Shaping an antibody interface against ribosome modulation factor

Ribosome modulation factor is a small bacterial protein associated with ribosome hibernation. The site considered here spans helical surfaces and a loop that mixes charged and hydrophobic side chains. No experimental measurements are involved, so all structures and binding effects are computational predictions.

The target sequence is: MARDIKLGWDVESLNKAYRQGYMAAVMGMARERCPYRGEVVVAAWEAGWEDGEQALRQDAPGLSDRIA

The starting antibody Fv is: VH: EVQLVESGGGLVQPGGSLRLSCAASGFTFSSFNMNWVRQAPGKGLEWVGEIFPEFLDSTTHYAESVKGRFTISRDDSKNSLYLQMNSLKTEDTAVYYCARLMSGGVKFLLPNWNKSPWGQGTTVTVSS VL: DIVMTQTPLSLSVTPGQPASISCKSSQSLVSTQGKNLLNWVLQKPGQSPQRLIYEASNRASGVPDRFSGSGSGTDFTLKISRVEAEDVGVYYCMQNLKEPTFGQGTKLEIK

The two are predicted to dock like this:
């Protein structure tokens, strides 16, 4: 596991980015508002965001913005 | 009830520094991005920068015109937003507003999610 | 950056007449959730800005129904069905799909 000391790209940092994306989706933040730059960390964050958005669709029918 | 109040503006010489504050009340401050927006005399609104909540590492983004000179910070335990302005230029003369600009998405967990409060502004004058 | 272009940059309107302001963005403002993240903001003389319209067409609380927003994607319109003296000020469109950006503003005056 390579460590990128300037950006925190280790596995722990990517797991954190995933959890943050999940929470951002639950809190209603748009996917486009990802705070990070850098392809790998953005991908982890977006994966979390997709899972959080999907969880909202399953738990709160009729509240999804994706119906339109 | 939802309020933002800026303070800390004043007159400063070019090259000087100034720190602005914004006190928030009436909403869950820790859940929202916060923004600084400025307006030079007789000009339009210009976004200065944003700061994400502490759960997103308080990540910041800045307009190119202020990058490297301005620093946004927040203290979610005090419902407070800050703008540290260094190496000030005459072009930085403006009224500075704090604002909540976020909207969109599913918001069933966040009361007042669809509000976009602005403060009354605090005036910064950079002049020799 | 997403560039926001407003037309016209100024309007002079007789009270009771309609007004229309156009805003065009350099990129689509549709989020992955299908919302148009376009806002209209009014700054009355001597006051701080206040939001009139969010998500392209929803009126903010307390905004009279003579204000309406429409459009999608890159083209948006704010309409005032009958302009009143209290509507004087500068109208801005603003996107918050990404780092927020504002249009140049449209100054509305009464003849």
């Amino acid at each position: 596991m390579a460590r990128d000391i300037k950006l925190g790209w280790d596995v722990e940092s990517l797991n954190k980015a995933y959890r943050q994306g999940y929470m951002a989706a639950v809190m209603g933040m748009a996917r486009e508002r990802c705070p990070y730059r850098g392809e790998v960390v953005v991908a982890a964050w977006e994966a979390g965001w997709e899972d959080g958005e999907q969880a909202l669709r399953q738990d709160a029918p009729g509240l999804s913005d994706r119906i339109a | 009830e939802v309020q933002l109040v800026e303070s800390g503006g004043g007159l400063v010489q070019p090259g000087g520094s100034l720190r602005l504050s914004c006190a928030a009340s009436g909403f869950t401050f820790s859940s929202f991005n916060m923004n600084w927006v400025r307006q030079a005399p007789g000009k339009g609104l210009e976004w200065v920068g944003e700061i994400f909540p502490e759960f997103l590492d308080s990540t910041t983004h800045y307009a190119e015109s202020v990058k490297g000179r301005f620093t946004i910070s927040r203290d979610d335990s005090k419902n407070s937003l800050y703008l540290q302005m260094n190496s000030l230029k005459t072009e930085d003369t403006a009224v500075y507003y704090c604002a909540r600009l976020m909207s969109g998405g599913v918001k069933f967990l966040l009361p007042n999610w669809n509000k976009s409060p602005w403060g009354q502004g605090t005036t910064v004058t950079v002049s020799s | 950056d997403i560039v926001m272009t407003q037309t016209p940059l100024s309007l002079s309107v007789t009270p009771g007449q309609p007004a229309s302001i156009s805003c065009k963005s350099s990129q689509s403002l549709v989020s992955t959730q299908g919302k148009n993240l376009l806002n209209w903001v009014l700054q009355k003389p001597g006051q701080s800005p206040q939001r009139l319209i969010y998500e392209a067409s929803n009126r903010a609380s307390g905004v009279p129904d003579r204000f309406s927003g429409s459009g999608s994607g890159t083209d948006f319109t704010l309409k005032i069905s009958r302009v009143e003296a209290e509507d004087v000020g500068v109208y801005y469109c603003m996107q918050n799909l990404k780092e927020p950006t504002f249009g140049q503003g449209t100054k509305l005056e009464i003849k």

Residues are numbered sequentially along each chain, not by an antibody convention. Initially, heavy-chain CDR-H2 lies against target Q20, M23, M29, R33 and P35, while the light chain meets target R31, E32, R33, R37 and W49. Each design is made from, and compared with, the best so far, called the template.

Design 1 combines heavy-chain L56->V and light-chain L97->Y, and its predicted affinity is compromised. In the template, L56 in CDR-H2 rests against target Q20 and M29, and L97 in CDR-L3 against target E32. The variant cannot be placed reliably, so neither the shorter valine nor the bulkier tyrosine can be singled out. Both leucines stay.

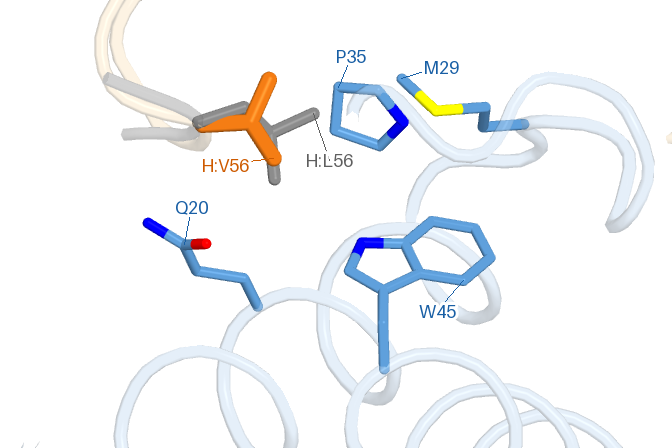
Heavy-chain L56->V, with the old side chain in gray, the new in orange, and target Q20, M29, P35 and W45 in blue. These views use one predicted model apiece and draw its polar contacts as dashes; the text follows the consensus of the predictions, so the two can differ.

With heavy-chain F108->V and light-chain S31->I, design 2 retains roughly the template's computed affinity. Position 108 in CDR-H3 gives up packing against target L63 and only grazes D65, while isoleucine in CDR-L1 sits more fully against target E32 than serine does. Heavy-chain V106 gains a backbone hydrogen bond with target G28, but light-chain packing against target R31 and W49 is lost. These changes may cancel, and the template stands.

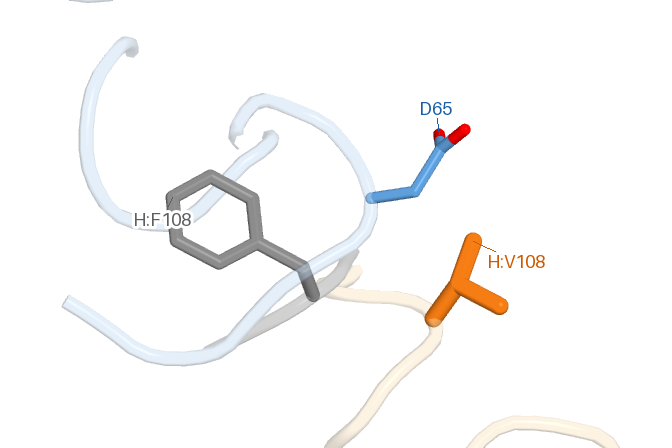
Heavy-chain F108->V near target D65, with the old binder laid onto the new pose.

In design 3, the predicted effect of light-chain T32->W on binding is positive. This CDR-L1 residue keeps its contact with target R31 and its backbone hydrogen bond to E32, and now also reaches target W49 and E50. The broad indole ring plausibly covers helical surface beyond the reach of threonine. Elsewhere, heavy-chain M102 settles against target R33 and heavy-chain G105 bonds backbone to backbone with target M27, although light-chain K98 loses its hydrogen bond to target R33. This design becomes the template.

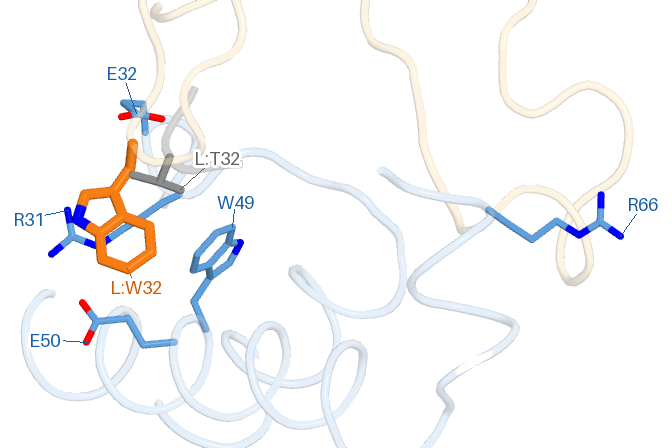
Light-chain T32->W with target R31, E32, W49, E50 and R66.

Design 4, carrying heavy-chain E50->R and light-chain L97->I, looks in the model like a far worse binder than the template. The original CDR-H2 glutamate forms a salt bridge with target R33, and the leucine contacts target E32. Arginine would put like charges together, a plausible cause, but the variant has no dependable binding geometry and neither mutation is isolated. Both are discarded.

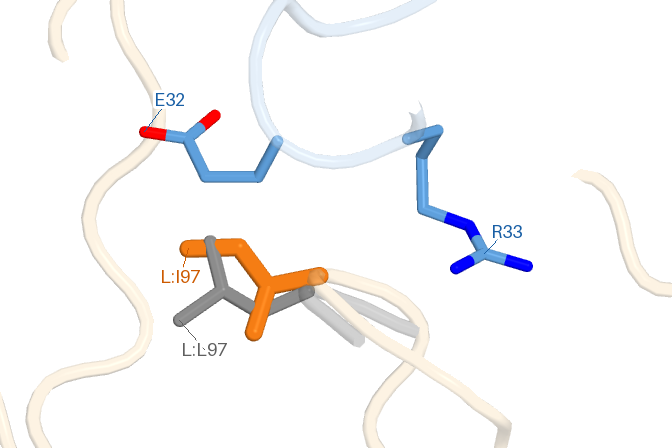
Light-chain L97->I near target E32 and R33, with the variant laid onto the earlier design's pose.

When light-chain K35->L is modelled in design 5, the complex is essentially unaffected. The CDR-L1 lysine only brushes target A68, and leucine makes no lasting contact, suggesting that little depends on this position. Heavy-chain F55 gains contact with target M27 and light-chain K98 regains its hydrogen bond, without evident benefit. The lysine stays.

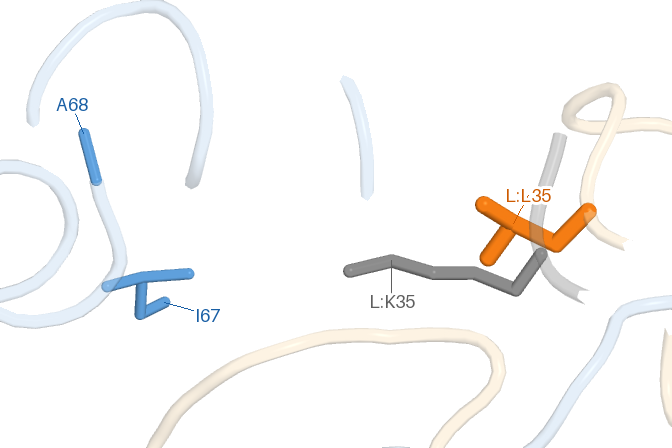
Light-chain K35->L beside target I67 and A68.

Design 6 introduces heavy-chain M102->L, and predicted binding holds steady. The CDR-H3 methionine lies against target M29 and R33, whereas leucine has no persistent partner. The heavy-chain G105 backbone bond also disappears, perhaps offset as heavy-chain F55 meets target A24 and light-chain K98 bonds to target R33. The mutation is not kept.

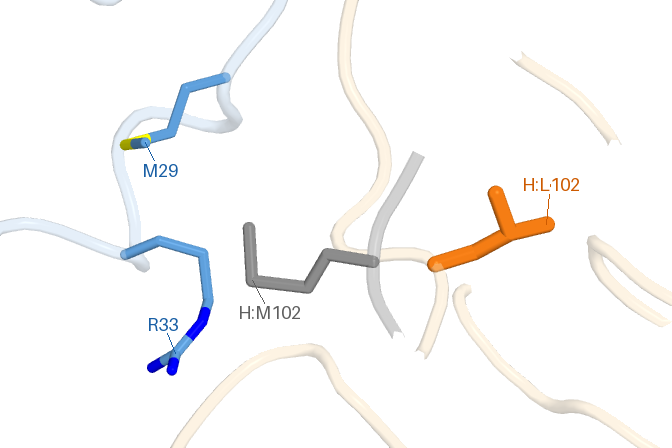
Heavy-chain M102->L with target M29 and R33.

For heavy-chain N33->E, design 7, predicted affinity is greatly improved. The CDR-H1 asparagine only skims target M29 and R33, but glutamate forms a salt bridge with that arginine, joining heavy-chain E50. A guanidinium group can engage carboxylates along different edges, which probably explains the gain. Heavy-chain F55 also extends its packing to target A24 and M27, and heavy-chain L56 to target P35. The template now carries heavy-chain E33 alongside light-chain W32.

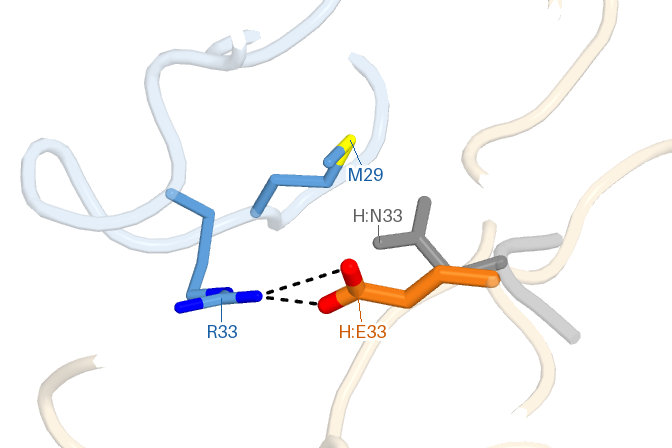
Heavy-chain N33->E with target M29 and R33.

Design 8 pairs heavy-chain M102->P with heavy-chain V106->L, and the template's computed affinity is retained. Proline gives up the methionine's contact with target R33, and position 106 trades packing against target M27 for a glancing approach to G28. Neither original CDR-H3 side chain seems essential, but the template is unchanged.

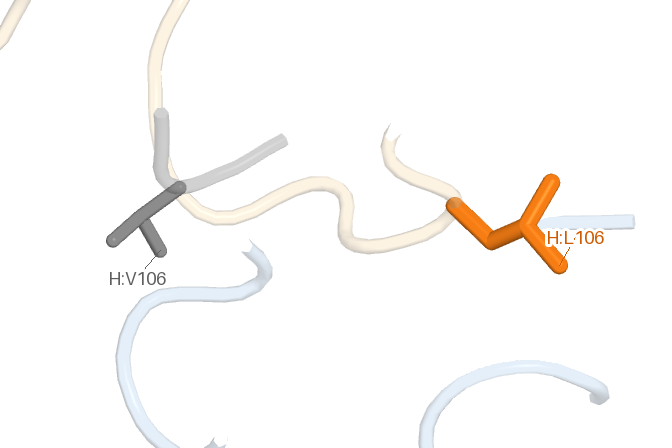
Heavy-chain V106->L, with the old binder laid onto the new pose and no target residue near enough to draw.

The modelled effect of heavy-chain W113->Y on binding, in design 9, is neutral. Tryptophan at this CDR-H3 position has no consistent target contact, while tyrosine hydrogen-bonds to the backbone of target I67. Heavy-chain V106 shifts from target M27 to I67, and heavy-chain L110 takes up M27. The new bond may merely replace one with water. The template keeps its tryptophan.

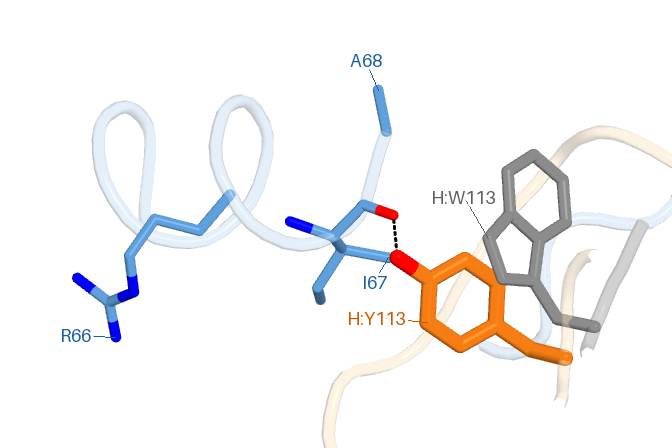
Heavy-chain W113->Y near target R66, I67 and A68.

Design 10, with heavy-chain E50->Q and heavy-chain G105->I, is predicted to be a far worse binder than the template. Neutral glutamine loses the salt bridge to target R33 and scarcely reaches R37. Isoleucine loses the glycine's backbone bond with target M27 and only brushes M27, G28 and M29, while neighbouring packing rearranges. Both the missing charge and a branched residue in place of flexible glycine could contribute, and neither is adopted.

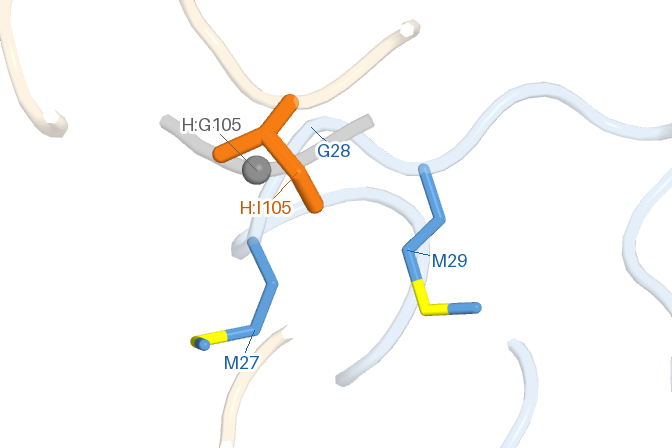
Heavy-chain G105->I with target M27, G28 and M29, the old binder laid onto the new pose.

When heavy-chain W113->P and light-chain S31->F are modelled in design 11, the complex is strongly destabilized. The old contacts do not explain this, since the tryptophan has no regular partner and the serine only grazes target E32, and the variant yields no trustworthy placement. Proline might distort CDR-H3, or phenylalanine might crowd the interface. The template stands.

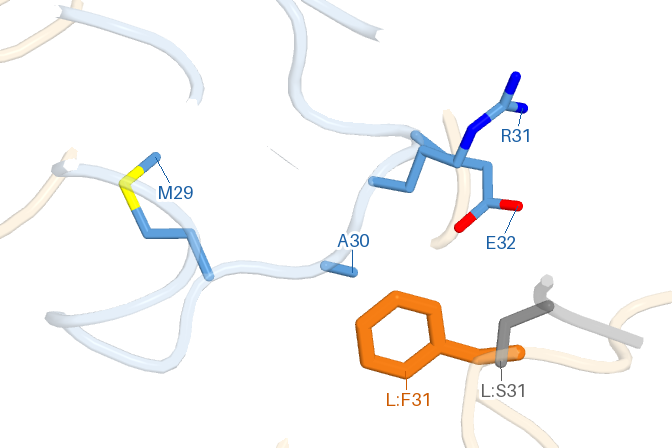
Light-chain S31->F near target M29, A30, R31 and E32, with the variant laid onto the earlier design's pose.

Design 12 introduces heavy-chain M102->H and heavy-chain W113->Y, and predicted binding improves over the template. Histidine preserves the methionine's packing against target R33 and adds a hydrogen bond to it, something the leucine and proline side chains cannot offer. Position 113 has no stable target contact before or after. Because the tyrosine alone is neutral in design 9, histidine is the likelier source of the gain, although it is not tested alone. Both mutations enter the template.

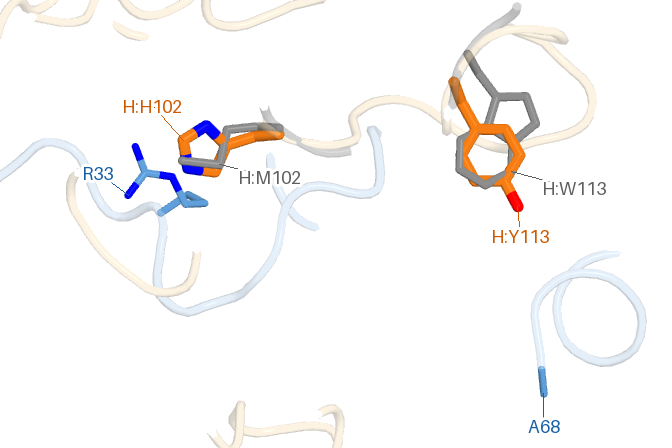
Heavy-chain M102->H and W113->Y with target R33 and A68.

For heavy-chain F55->E, design 13, computed affinity is severely compromised. The CDR-H2 phenylalanine covers target M23, A24, M27 and M29, and its backbone hydrogen-bonds to target Q20. Glutamate keeps only the M27 contact. A carboxylate presumably suits this hydrophobic patch poorly, and new packing of heavy-chain P53 against target M27 does not compensate. Phenylalanine stays.

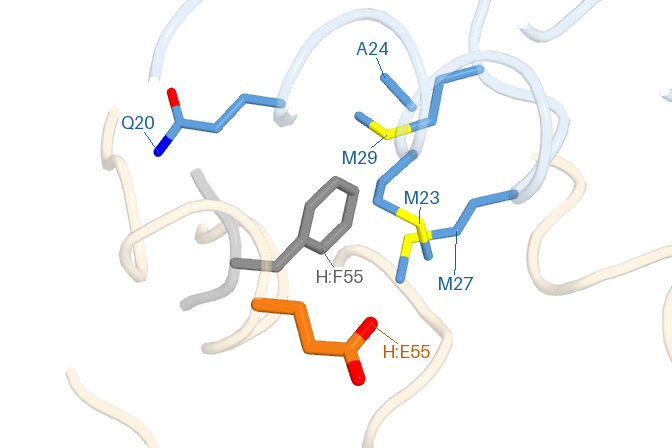
Heavy-chain F55->E with target Q20, M23, A24, M27 and M29.

With heavy-chain G105->M and light-chain W32->N, design 14 has sharply diminished predicted affinity. Methionine lies against target M27 and M29 but lacks the glycine's backbone bond. Asparagine still meets target R31 and W49, yet loses target E50 and the hydrogen bond to target E32. Heavy-chain F55 also leaves target M29, and light-chain Q33 leaves target W49. The cost cannot be divided between the mutations, and both are dropped.

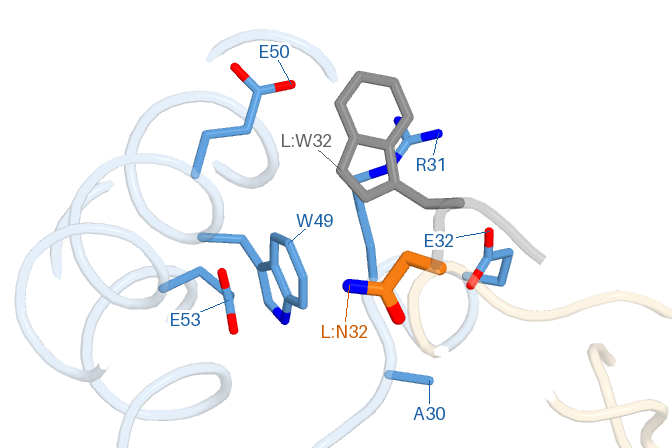
Light-chain W32->N with target A30, R31, E32, W49, E50 and E53.

In design 15, the expected effect of light-chain E99->W on binding is strongly negative. The CDR-L3 glutamate forms a salt bridge with target R37, whereas tryptophan makes only marginal contact with target R33. Heavy-chain H61 loses its packing against R37 as well. Aromatic bulk appears to be no substitute for complementary charge here, and the glutamate remains.

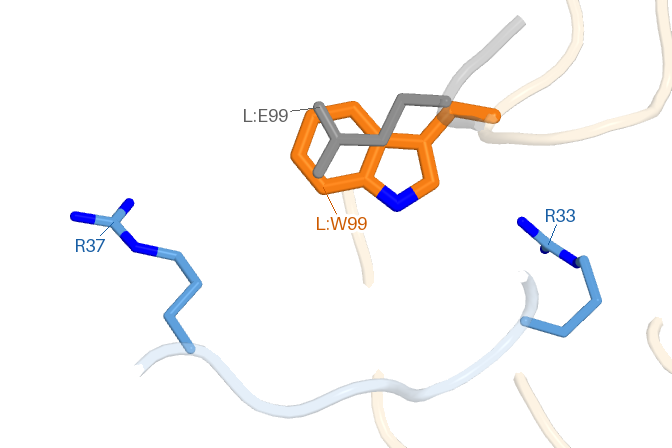
Light-chain E99->W with target R33 and R37.

The heavy-chain F55->V variant, design 16, looks in the model like a far worse binder than the template. Like glutamate, valine keeps only target M27, losing M23, A24, M29 and the bond to Q20. Heavy-chain P53 and L56 take up some of this surface, while heavy-chain H61 parts from target R37. Since valine is nonpolar, charge alone cannot explain the results at position 55, and the ring's size and reach probably matter. The template is unchanged.

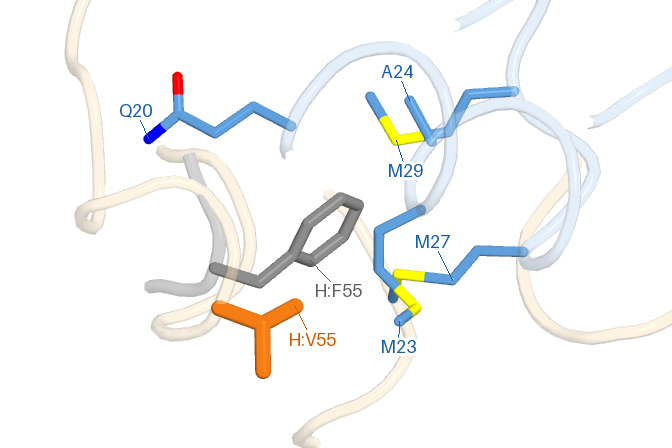
Heavy-chain F55->V with target Q20, M23, A24, M27 and M29.

When heavy-chain F108->W is modelled in design 17, the complex is about as stable as before. Phenylalanine rests against target L63 and R66, and tryptophan against L63 alone. Together with design 2, this suggests a tolerant position where a larger ring adds nothing. The mutation is not carried forward.

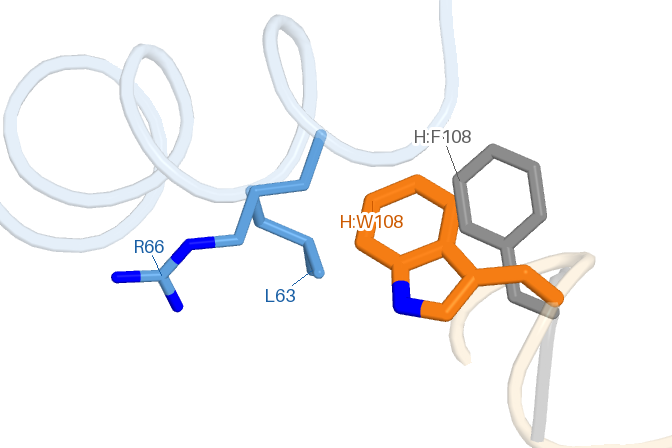
Heavy-chain F108->W beside target L63 and R66.

Design 18 introduces light-chain V30->L and light-chain W32->T, and predicted binding deteriorates. Neither residue at position 30 of CDR-L1 engages the target consistently. Threonine keeps target R31, W49 and the backbone bond to E32, and adds a side-chain hydrogen bond to E32, but no longer reaches target E50. Heavy-chain D57 gains a bond to target Y36, while heavy-chain F55 and H61 lose packing. Design 3 points to removal of the tryptophan as the likely cause, though leucine may contribute. Neither mutation is kept.

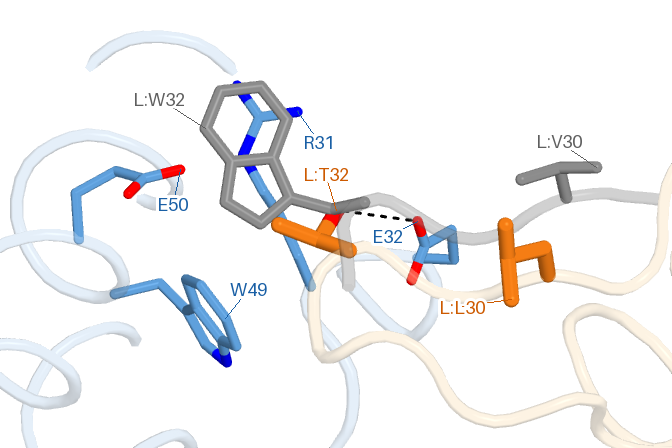
Light-chain W32->T and V30->L with target R31, E32, W49 and E50.

The best design overall is design 12, which carries heavy-chain N33->E, M102->H and W113->Y with light-chain T32->W, and is predicted to bind far better than the starting Fv.

Its sequence is: VH: EVQLVESGGGLVQPGGSLRLSCAASGFTFSSFEMNWVRQAPGKGLEWVGEIFPEFLDSTTHYAESVKGRFTISRDDSKNSLYLQMNSLKTEDTAVYYCARLHSGGVKFLLPNYNKSPWGQGTTVTVSS VL: DIVMTQTPLSLSVTPGQPASISCKSSQSLVSWQGKNLLNWVLQKPGQSPQRLIYEASNRASGVPDRFSGSGSGTDFTLKISRVEAEDVGVYYCMQNLKEPTFGQGTKLEIK

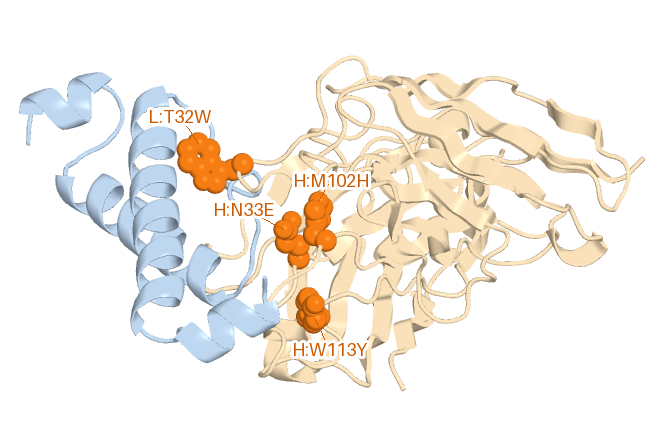
The whole final complex, with the target in pale blue, the binder in pale orange, and side chains that differ from the start as orange spheres.

The predictions favor a binder that answers the arginines of the target loop with acidic and hydrogen-bonding side chains: heavy-chain E33, E50 and H102 around target R33, and light-chain E99 opposite target R37. They also favor large aromatic rings at heavy-chain 55, where phenylalanine spans target M23, A24, M27 and M29, and at light-chain 32, where tryptophan covers target R31, W49 and E50. Glycine at heavy-chain 105 seems worth keeping for its backbone bond to target M27, although that evidence comes only from paired mutations. Heavy-chain 106 and 108 and light-chain 35 tolerate the replacements tried, and heavy-chain 113 accepts either tryptophan or tyrosine. The changes to avoid, on these predictions, are those that remove or reverse the negative charges facing target R33 and R37, or that replace the rings at heavy-chain 55 and light-chain 32 with smaller side chains.